The target is the CRISPR-associated endoribonuclease Cas2 from Alphaproteobacteria.

Target sequence: MAYFVVSYDLQDEKDYPELWEEMDRLKAVKCLLSMYLVELNSTAKDVREHLSSYIDQDDRLMVIEFSKKPSYQKALAGTNNWVNPRFN

Starting nanobody, numbered sequentially along the chain: QVQLQESGGGLVQAGGSLRLSCAGSGRTSSILLIAWFRQAPGKEREFVSSINLKIKFKVYRDSVKGRFTIARDNAANAVYLQMNSLKPEDTAVYYCAAKLSRSARDYWGQGTQVTVSS

In silico complex, binder last:
């Protein structure tokens, strides 16, 4: 299992309901307005390629693998519940 | 244009196994991922599992993880769902669906009934 940050720039005028549904299925947590944390048995490359199926060609996507406890301030609800069990 | 056909449903005792198959015809090379959904009477259709066909990335609903396995059968040009340790709450019509792109409509099969008796 590895941890990933998923960050994106999407078009404000578009809806991405299938992307949000997929993030829920992956048990990802939205920690900031354009950032998710997720734990997967995968690589950053494969995670990016998979999520590309849920966005348009002009959308921006970056996936970063991390191993150290993230530091955050005023993250969105649910972030503590995702982070704390994984980094105690 | 893609057509999907499910097979492998049936009646099985609790604790038993079934293997569902999703066979595609038409322009199947355009398919990005195959997903299984299920719908029990009086309930909303729910996600069961998916596979990204290019990179074999797999997703499972929590309630089936460890019991169900999704995989591509390259020889049959099909995707299967191996269902082990079946429970009465797994009783539903199972549908496969193909996603071709974000903006295209998904293609759906007609469904196959799975009934798990106690």
């Amino acid at each position: 299992m590895a941890y990933f940050v998923v960050s994106y720039d999407l078009q404000d005028e578009k809806d991405y309901p299938e992307l949000w549904e997929e993030m829920d299925r992956l048990k990802a947590v939205k920690c900031l307005l354009s950032m998710y944390l997720v734990e997967l048995n995968s690589t950053a490359k494969d995670v990016r390629e998979h999520l590309s199926s849920y966005i348009d060609q002009d959308d921006r996507l970056m996936v970063i693998e991390f191993s150290k406890k993230p530091s955050y301030q005023k993250a969105l609800a649910g972030t503590n519940n995702w982070v704390n069990p994984r980094f105690n | 244009q893609v057509q999907l056909q499910e097979s492998g449903g049936g009646l099985v005792q609790a604790g038993g196994s079934l293997r569902l198959s999703c066979a595609g015809s038409g322009r199947t090379s355009s398919i990005l991922l195959i997903a299984w959904f299920r719908q029990a009477p009086g309930k909303e259709r729910e996600f069961v599992s998916s596979i990204n066909l290019k990179i074999k990335f797999k997703v499972y609903r929590d309630s089936v993880k460890g019991r169900f396995t999704i995989a591509r059968d390259n020889a049959a040009n099909a995707v299967y769902l191996q269902m082990n340790s079946l429970k009465p709450e797994d009783t539903a019509v199972y549908y496969c669906a193909a996603k071709l792109s974000r903006s295209a409509r998904d293609y759906w099969g007609q469904g196959t009934q799975v009934t798990v008796s106690s």

All structures and effects of sequence changes described here are inferred from computational predictions, not measured.

## Trial 1: L32Y+F57I+R102K

With L32Y+F57I+R102K, predicted affinity is far lower than for the starting nanobody, which remains the baseline. Before the swaps, L32 in CDR1 rests on target S53, and F57 in CDR2 lies against target L26, L40 and H50. R102 in CDR3 lies along target Y16, Y54 and I55, hydrogen-bonds to the D15 backbone and forms a salt bridge with D56. The variant cannot be placed reliably on Cas2, and no single swap can be blamed.

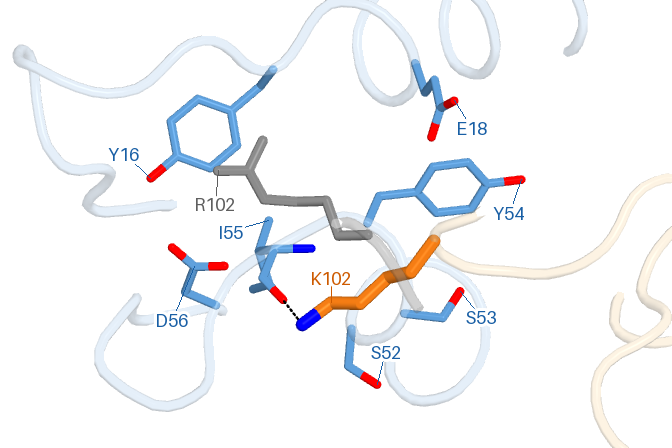
R102K near target Y16, Y54 and D56, with the old side chain in gray, the new one in orange and target residues in blue. In every panel, a dashed line is a polar contact in that particular model; some don't hold up in repeat predictions, and the text doesn't count them.

## Trial 2: L33M+N52Q+D106Y

The modelled interaction gets much weaker with L33M+N52Q+D106Y. In the baseline, L33 in CDR1 grazes target H50 and Y54, N52 in CDR2 grazes target H50 and S53, and D106 in CDR3 sits near the like-charged target E18. Removing that repulsion might help, while longer or bulkier side chains might crowd the interface. Without a dependable pose, the cause stays open.

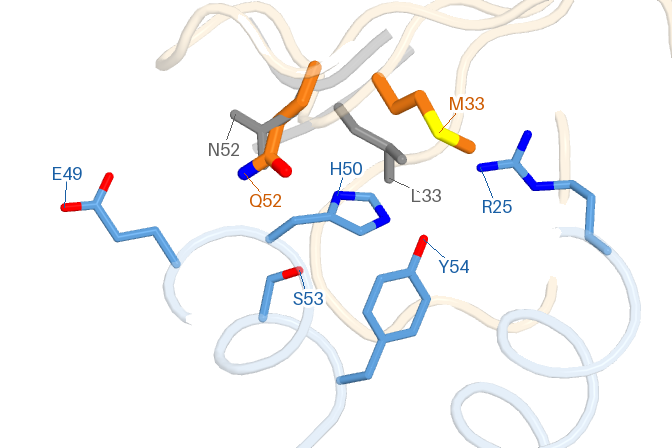
N52Q and L33M beside target H50, S53 and Y54.

## Trial 3: F57L

F57L alone is predicted to diminish binding sharply. Leucine is still hydrophobic, but it lacks the flat ring that spans target L26, L40 and H50, and the nanobody no longer docks convincingly. This patch appears to select for size and shape as well as nonpolar character.

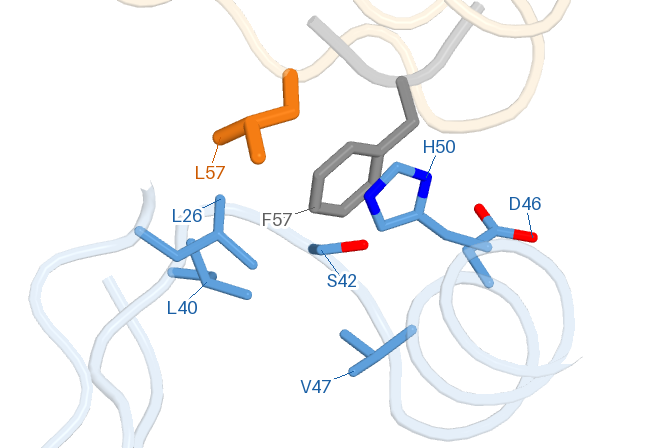
F57L among target L26, L40, V47 and H50.

## Trial 4: I55Q+V59I+R102K

Computed binding goes down steeply with I55Q+V59I+R102K, leaving no clear pose. In the baseline's CDR2, I55 leans on target D46, E49 and H50, and V59 on target R25 and L26. The swaps make the first polar and enlarge the second. Lysine at 102 keeps the charge that suits target D56 but gives up arginine's flat, hydrogen-bonding guanidinium group. Any of these changes could contribute.

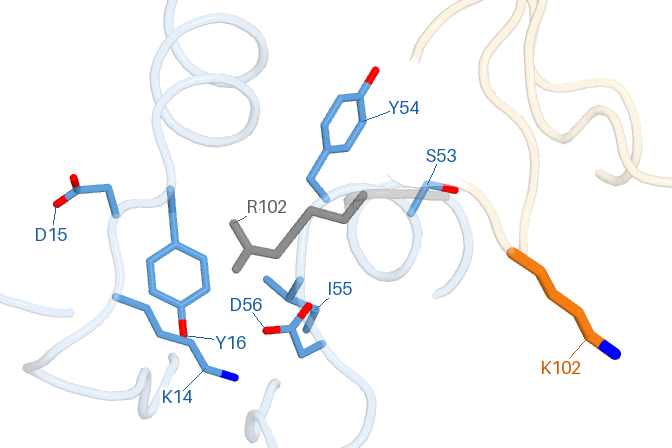
R102K near target D15, Y16 and D56, with the variant laid onto the baseline pose.

## Trial 5: L33D

The L33D variant is predicted to bind far better and becomes the baseline. Leucine brushes target H50 and Y54, whereas aspartate brushes only Y54, so the direct contacts hardly explain the gain.

More happens in CDR3. Binder K99 trades its salt bridge with target E18 for packing against target S53 and a hydrogen bond to its backbone. The binder's A104 backbone now bonds to E18, and binder D106 no longer sits close to that acid. In CDR1, L32 loses its packing on S53. The swap may therefore act indirectly, by letting the loops settle differently.

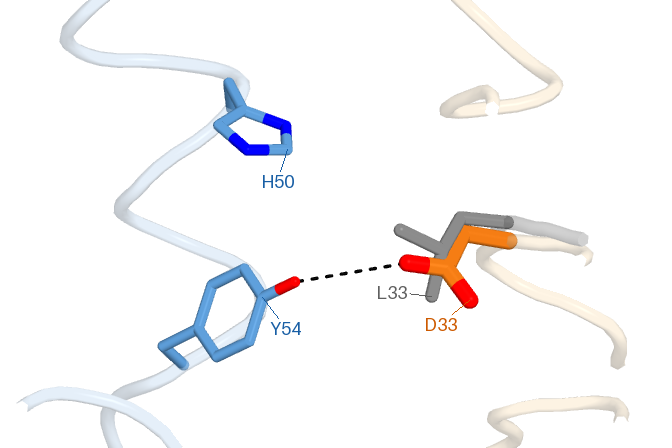
L33D beside target H50 and Y54.

## Trial 6: F57N+V59T+K99R

Against the new baseline, F57N+V59T+K99R gives much lower predicted affinity and an uncertain pose. Binder F57, which now also reaches target V47, covers a largely nonpolar surface around target L26 together with V59. Asparagine and threonine would bring polar groups onto it, a plausible penalty. The effect of K99R, facing target S53 and Y54, cannot be separated out.

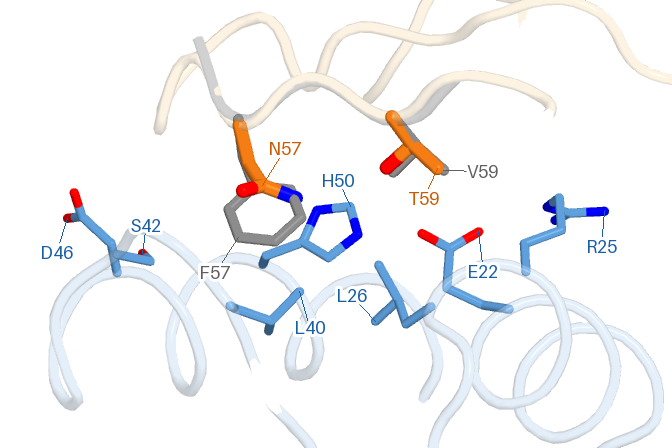
F57N and V59T, overlaid on the baseline pose, near target R25, L26 and L40.

## Trial 7: I55N+F57Q+A104Y

I55N+F57Q+A104Y makes the modelled interaction far weaker. Amides replace the hydrophobic CDR2 side chains lying against target H50, and a large ring replaces the alanine that fits against target E18. Lost packing and crowding are both possible, though no trustworthy pose emerges to confirm either.

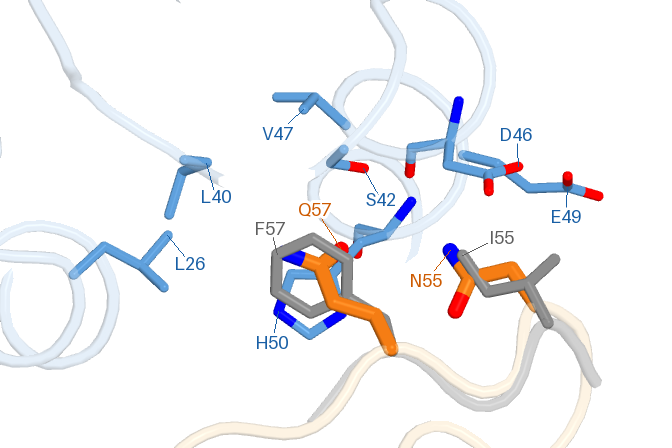
F57Q and I55N, overlaid on the baseline pose, near target L26, L40, E49 and H50.

## Trial 8: F57Y

With F57Y, computed binding goes down by a wide margin. Tyrosine keeps contact with target L26 and L40, but leaves V47 and H50 to lie against R25 and hydrogen-bond to its backbone. The whole nanobody shifts: its L32 and N52 gain contacts, while its F47, I55 and V59 lose packing on target R25, E49 and L26, respectively. The added hydroxyl seems not to fit the original site, and the new hydrogen bonds do not compensate.

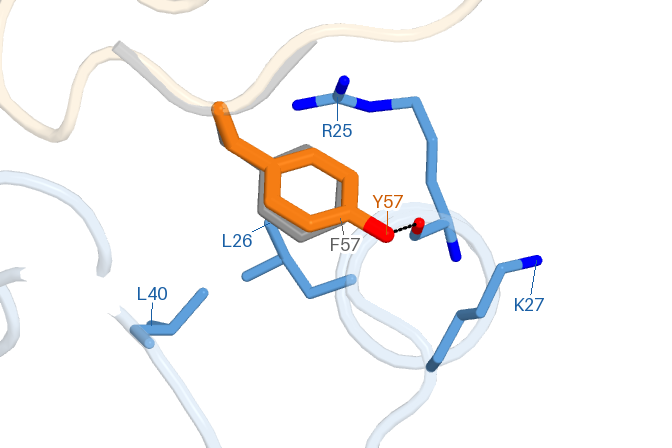
F57Y near target R25, L26 and L40, with the old binder laid onto the new pose.

## Trial 9: R102D

R102D is predicted to diminish binding greatly, and no stable placement is found. A short acid replaces the long cation that pairs with target D56 and lies along Y16 and Y54. Attraction probably turns to repulsion, on top of the lost packing.

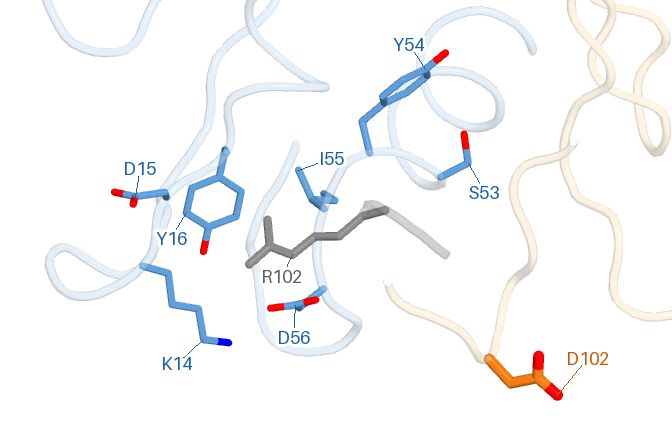
R102D, overlaid on the baseline pose, near target D15, Y16, Y54 and D56.

## Trial 10: V59L

Predicted affinity is far lower for V59L. Valine fits against target R25 and L26, whereas the leucine variant has no well-defined pose. Since both are hydrophobic, the site likely favors valine's compact, beta-branched shape.

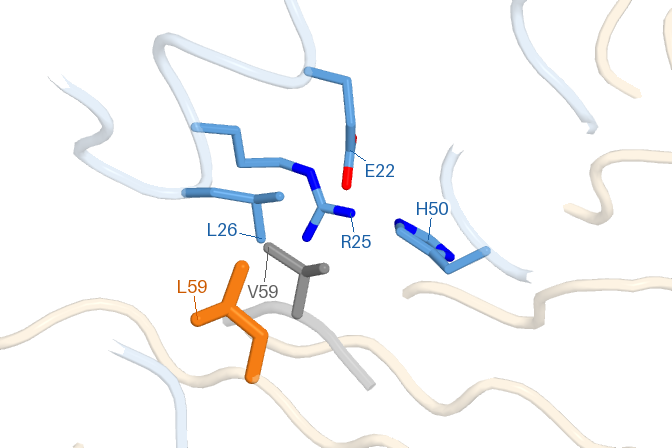
V59L beside target E22, R25 and L26.

## Trial 11: N52D+I55V+K99R

The modelled interaction gets stronger with N52D+I55V+K99R, and all three swaps enter the baseline. Where N52 only skims target E49 and H50, D52 presses against H50 and hydrogen-bonds to it, a natural pairing of carboxylate and imidazole. V55 keeps isoleucine's partners. R99 retains the bond to the target S53 backbone and adds hydrogen bonds to the S53 and Y54 side chains. These polar contacts plausibly explain the gain, although no swap is tested alone.

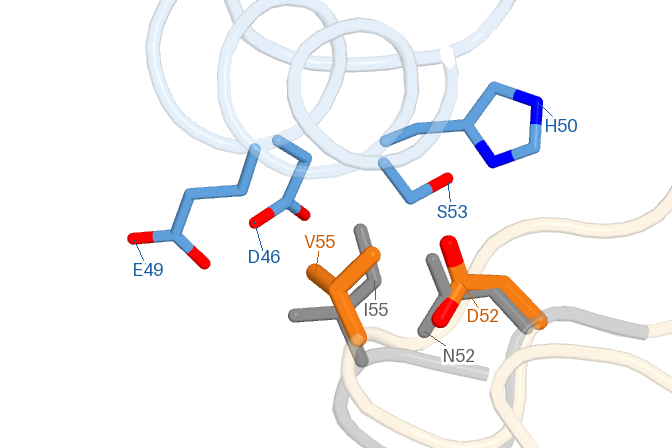
I55V and N52D against target D46, E49, H50 and S53.

## Trial 12: D52S+R99W+A104H

D52S+R99W+A104H is predicted to bind much worse. The nanobody adopts a different pose, in which residue 52 bonds to target R25 instead of H50. Neither W99 nor H104 holds a steady contact, so their predecessors' bonds to target S53, Y54 and E18 are gone. Bulky rings seem poor substitutes at this polar surface.

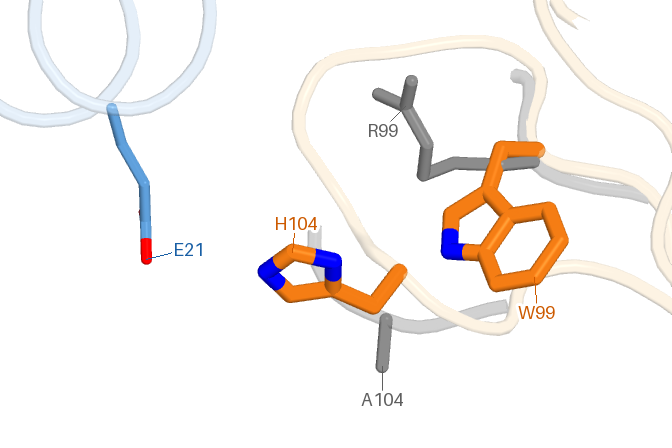
R99W and A104H with target E21, the old binder laid onto the new pose.

## Trial 13: D52E+R99P+R102K

Computed binding drops heavily with D52E+R99P+R102K, and the pose becomes unreliable. Glutamate may overshoot target H50, proline cannot donate hydrogen bonds to target S53 or Y54, and lysine alters the contact with target D56. R102K has now appeared repeatedly in poor variants, but never alone, so its own cost is unknown.

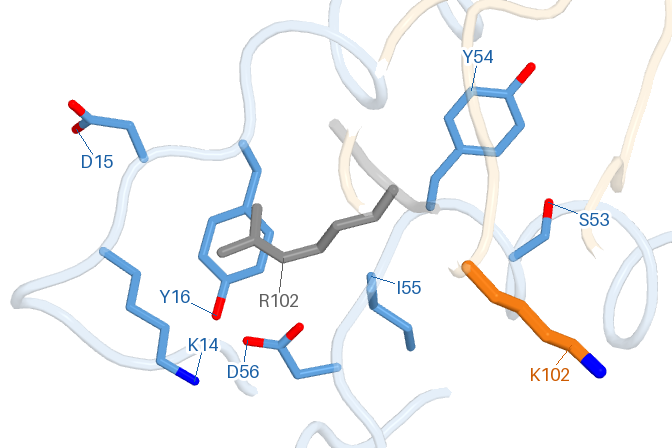
R102K, overlaid on the baseline pose, near target Y16, Y54 and D56.

## Trial 14: K56R+F57K+V59P

For K56R+F57K+V59P, predicted affinity is much lower, with no credible docking. Binder K56 only grazes target D46, so suspicion falls more on the other swaps. F57K brings a charge to target L26, L40 and V47, while V59P may distort the neighboring CDR2 backbone.

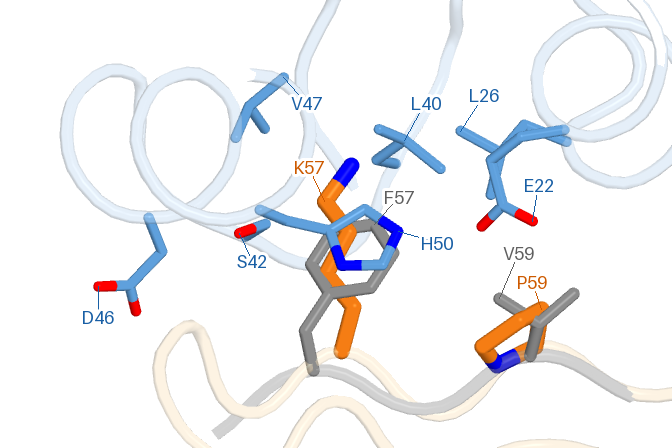
F57K and V59P, overlaid on the baseline pose, near target L26, L40 and V47.

## Trial 15: V59Y+R99Y+A104L

V59Y+R99Y+A104L leaves the modelled interaction far weaker and the pose unresolved. The swaps enlarge the small residues facing target R25, L26 and E18, and remove the arginine bonded to target S53 and Y54. Crowding and lost hydrogen bonds are both reasonable explanations.

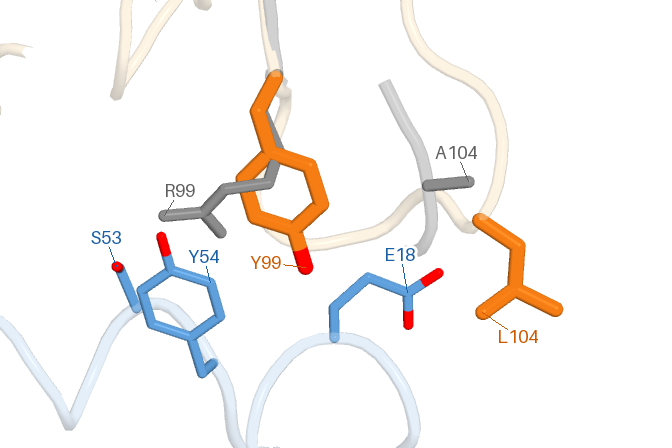
R99Y and A104L, overlaid on the baseline pose, near target E18, S53 and Y54.

## Trial 16: D52N+R102G+R105Y

The D52N+R102G+R105Y variant is predicted to bind worse. N52 keeps the hydrogen bond to target H50 but not the packing. G102 gives up arginine's whole network and merely brushes target S53. Elsewhere in CDR3, Y105 removes a positive charge near target R25, and A104 gains packing on target E18, which may soften the loss. The pose can evidently survive without R102.

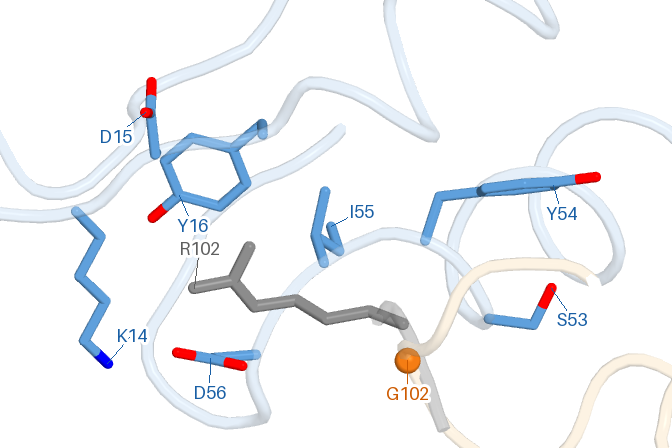
R102G near target D15, Y16, S53 and D56.

## Trial 17: L32V+K54R+A104G

L32V+K54R+A104G is predicted to boost binding and is carried forward. In CDR2, K54 has no lasting contact, but R54 hydrogen-bonds to target S53 and to the backbone of target E49 and H50, as suits a guanidinium's spread of donors. V32 rests more firmly on target S53, and binder R102 gains a backbone-to-backbone bond with that serine. In exchange, G104 loses the bond to target E18, and D52 its packing on H50. R54 offers a plausible explanation, but the credit belongs to the set.

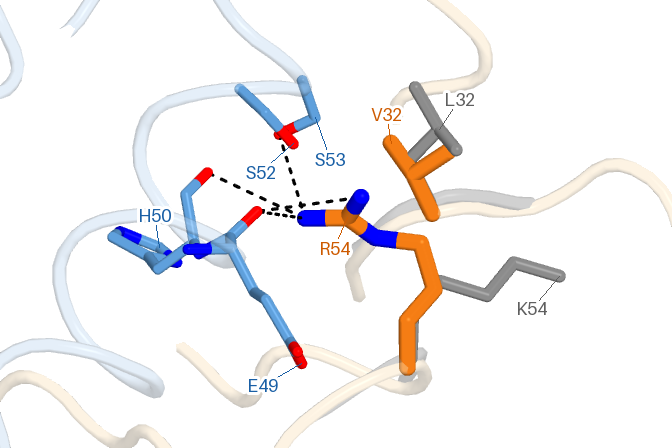
K54R and L32V beside target E49, H50 and S53.

## The resulting design

The best design carries L32V+L33D+N52D+K54R+I55V+K99R+A104G. It has a confidently modelled interface and is predicted to bind far better than the start.

Final sequence: QVQLQESGGGLVQAGGSLRLSCAGSGRTSSIVDIAWFRQAPGKEREFVSSIDLRVKFKVYRDSVKGRFTIARDNAANAVYLQMNSLKPEDTAVYYCAARLSRSGRDYWGQGTQVTVSS

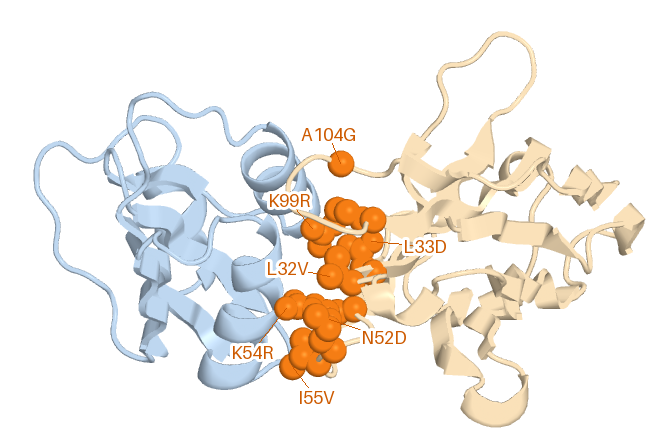
The final complex, with the target in pale blue, the binder in pale orange and side chains that differ from the start as orange spheres.

## What Cas2 wants from a binder

The predictions favor a closely fitted hydrophobic contact around target L26, L40, V47 and H50, made by phenylalanine at binder position 57 with valine at 59 and valine or isoleucine at 55. Framework F47 and D62 support it by meeting target R25 and K27.

Beside this patch, they favor hydrogen-bonding partners for target H50, S53 and Y54: aspartate at binder 33, which bonds to Y54 in the final model, aspartate at 52, and arginines at 54 and 99. Of these swaps, only L33D shows its benefit in isolation. Arginine at 102 suits target Y16 and D56, and the favored designs keep position 104 small.

The changes to avoid are an acid at 102 and even mild departures at 57 or 59, such as F57L, F57Y and V59L. Polar residues at 55, aromatics or proline at 99, and bulk at 104 also look unfavorable, though that evidence comes only from combined swaps.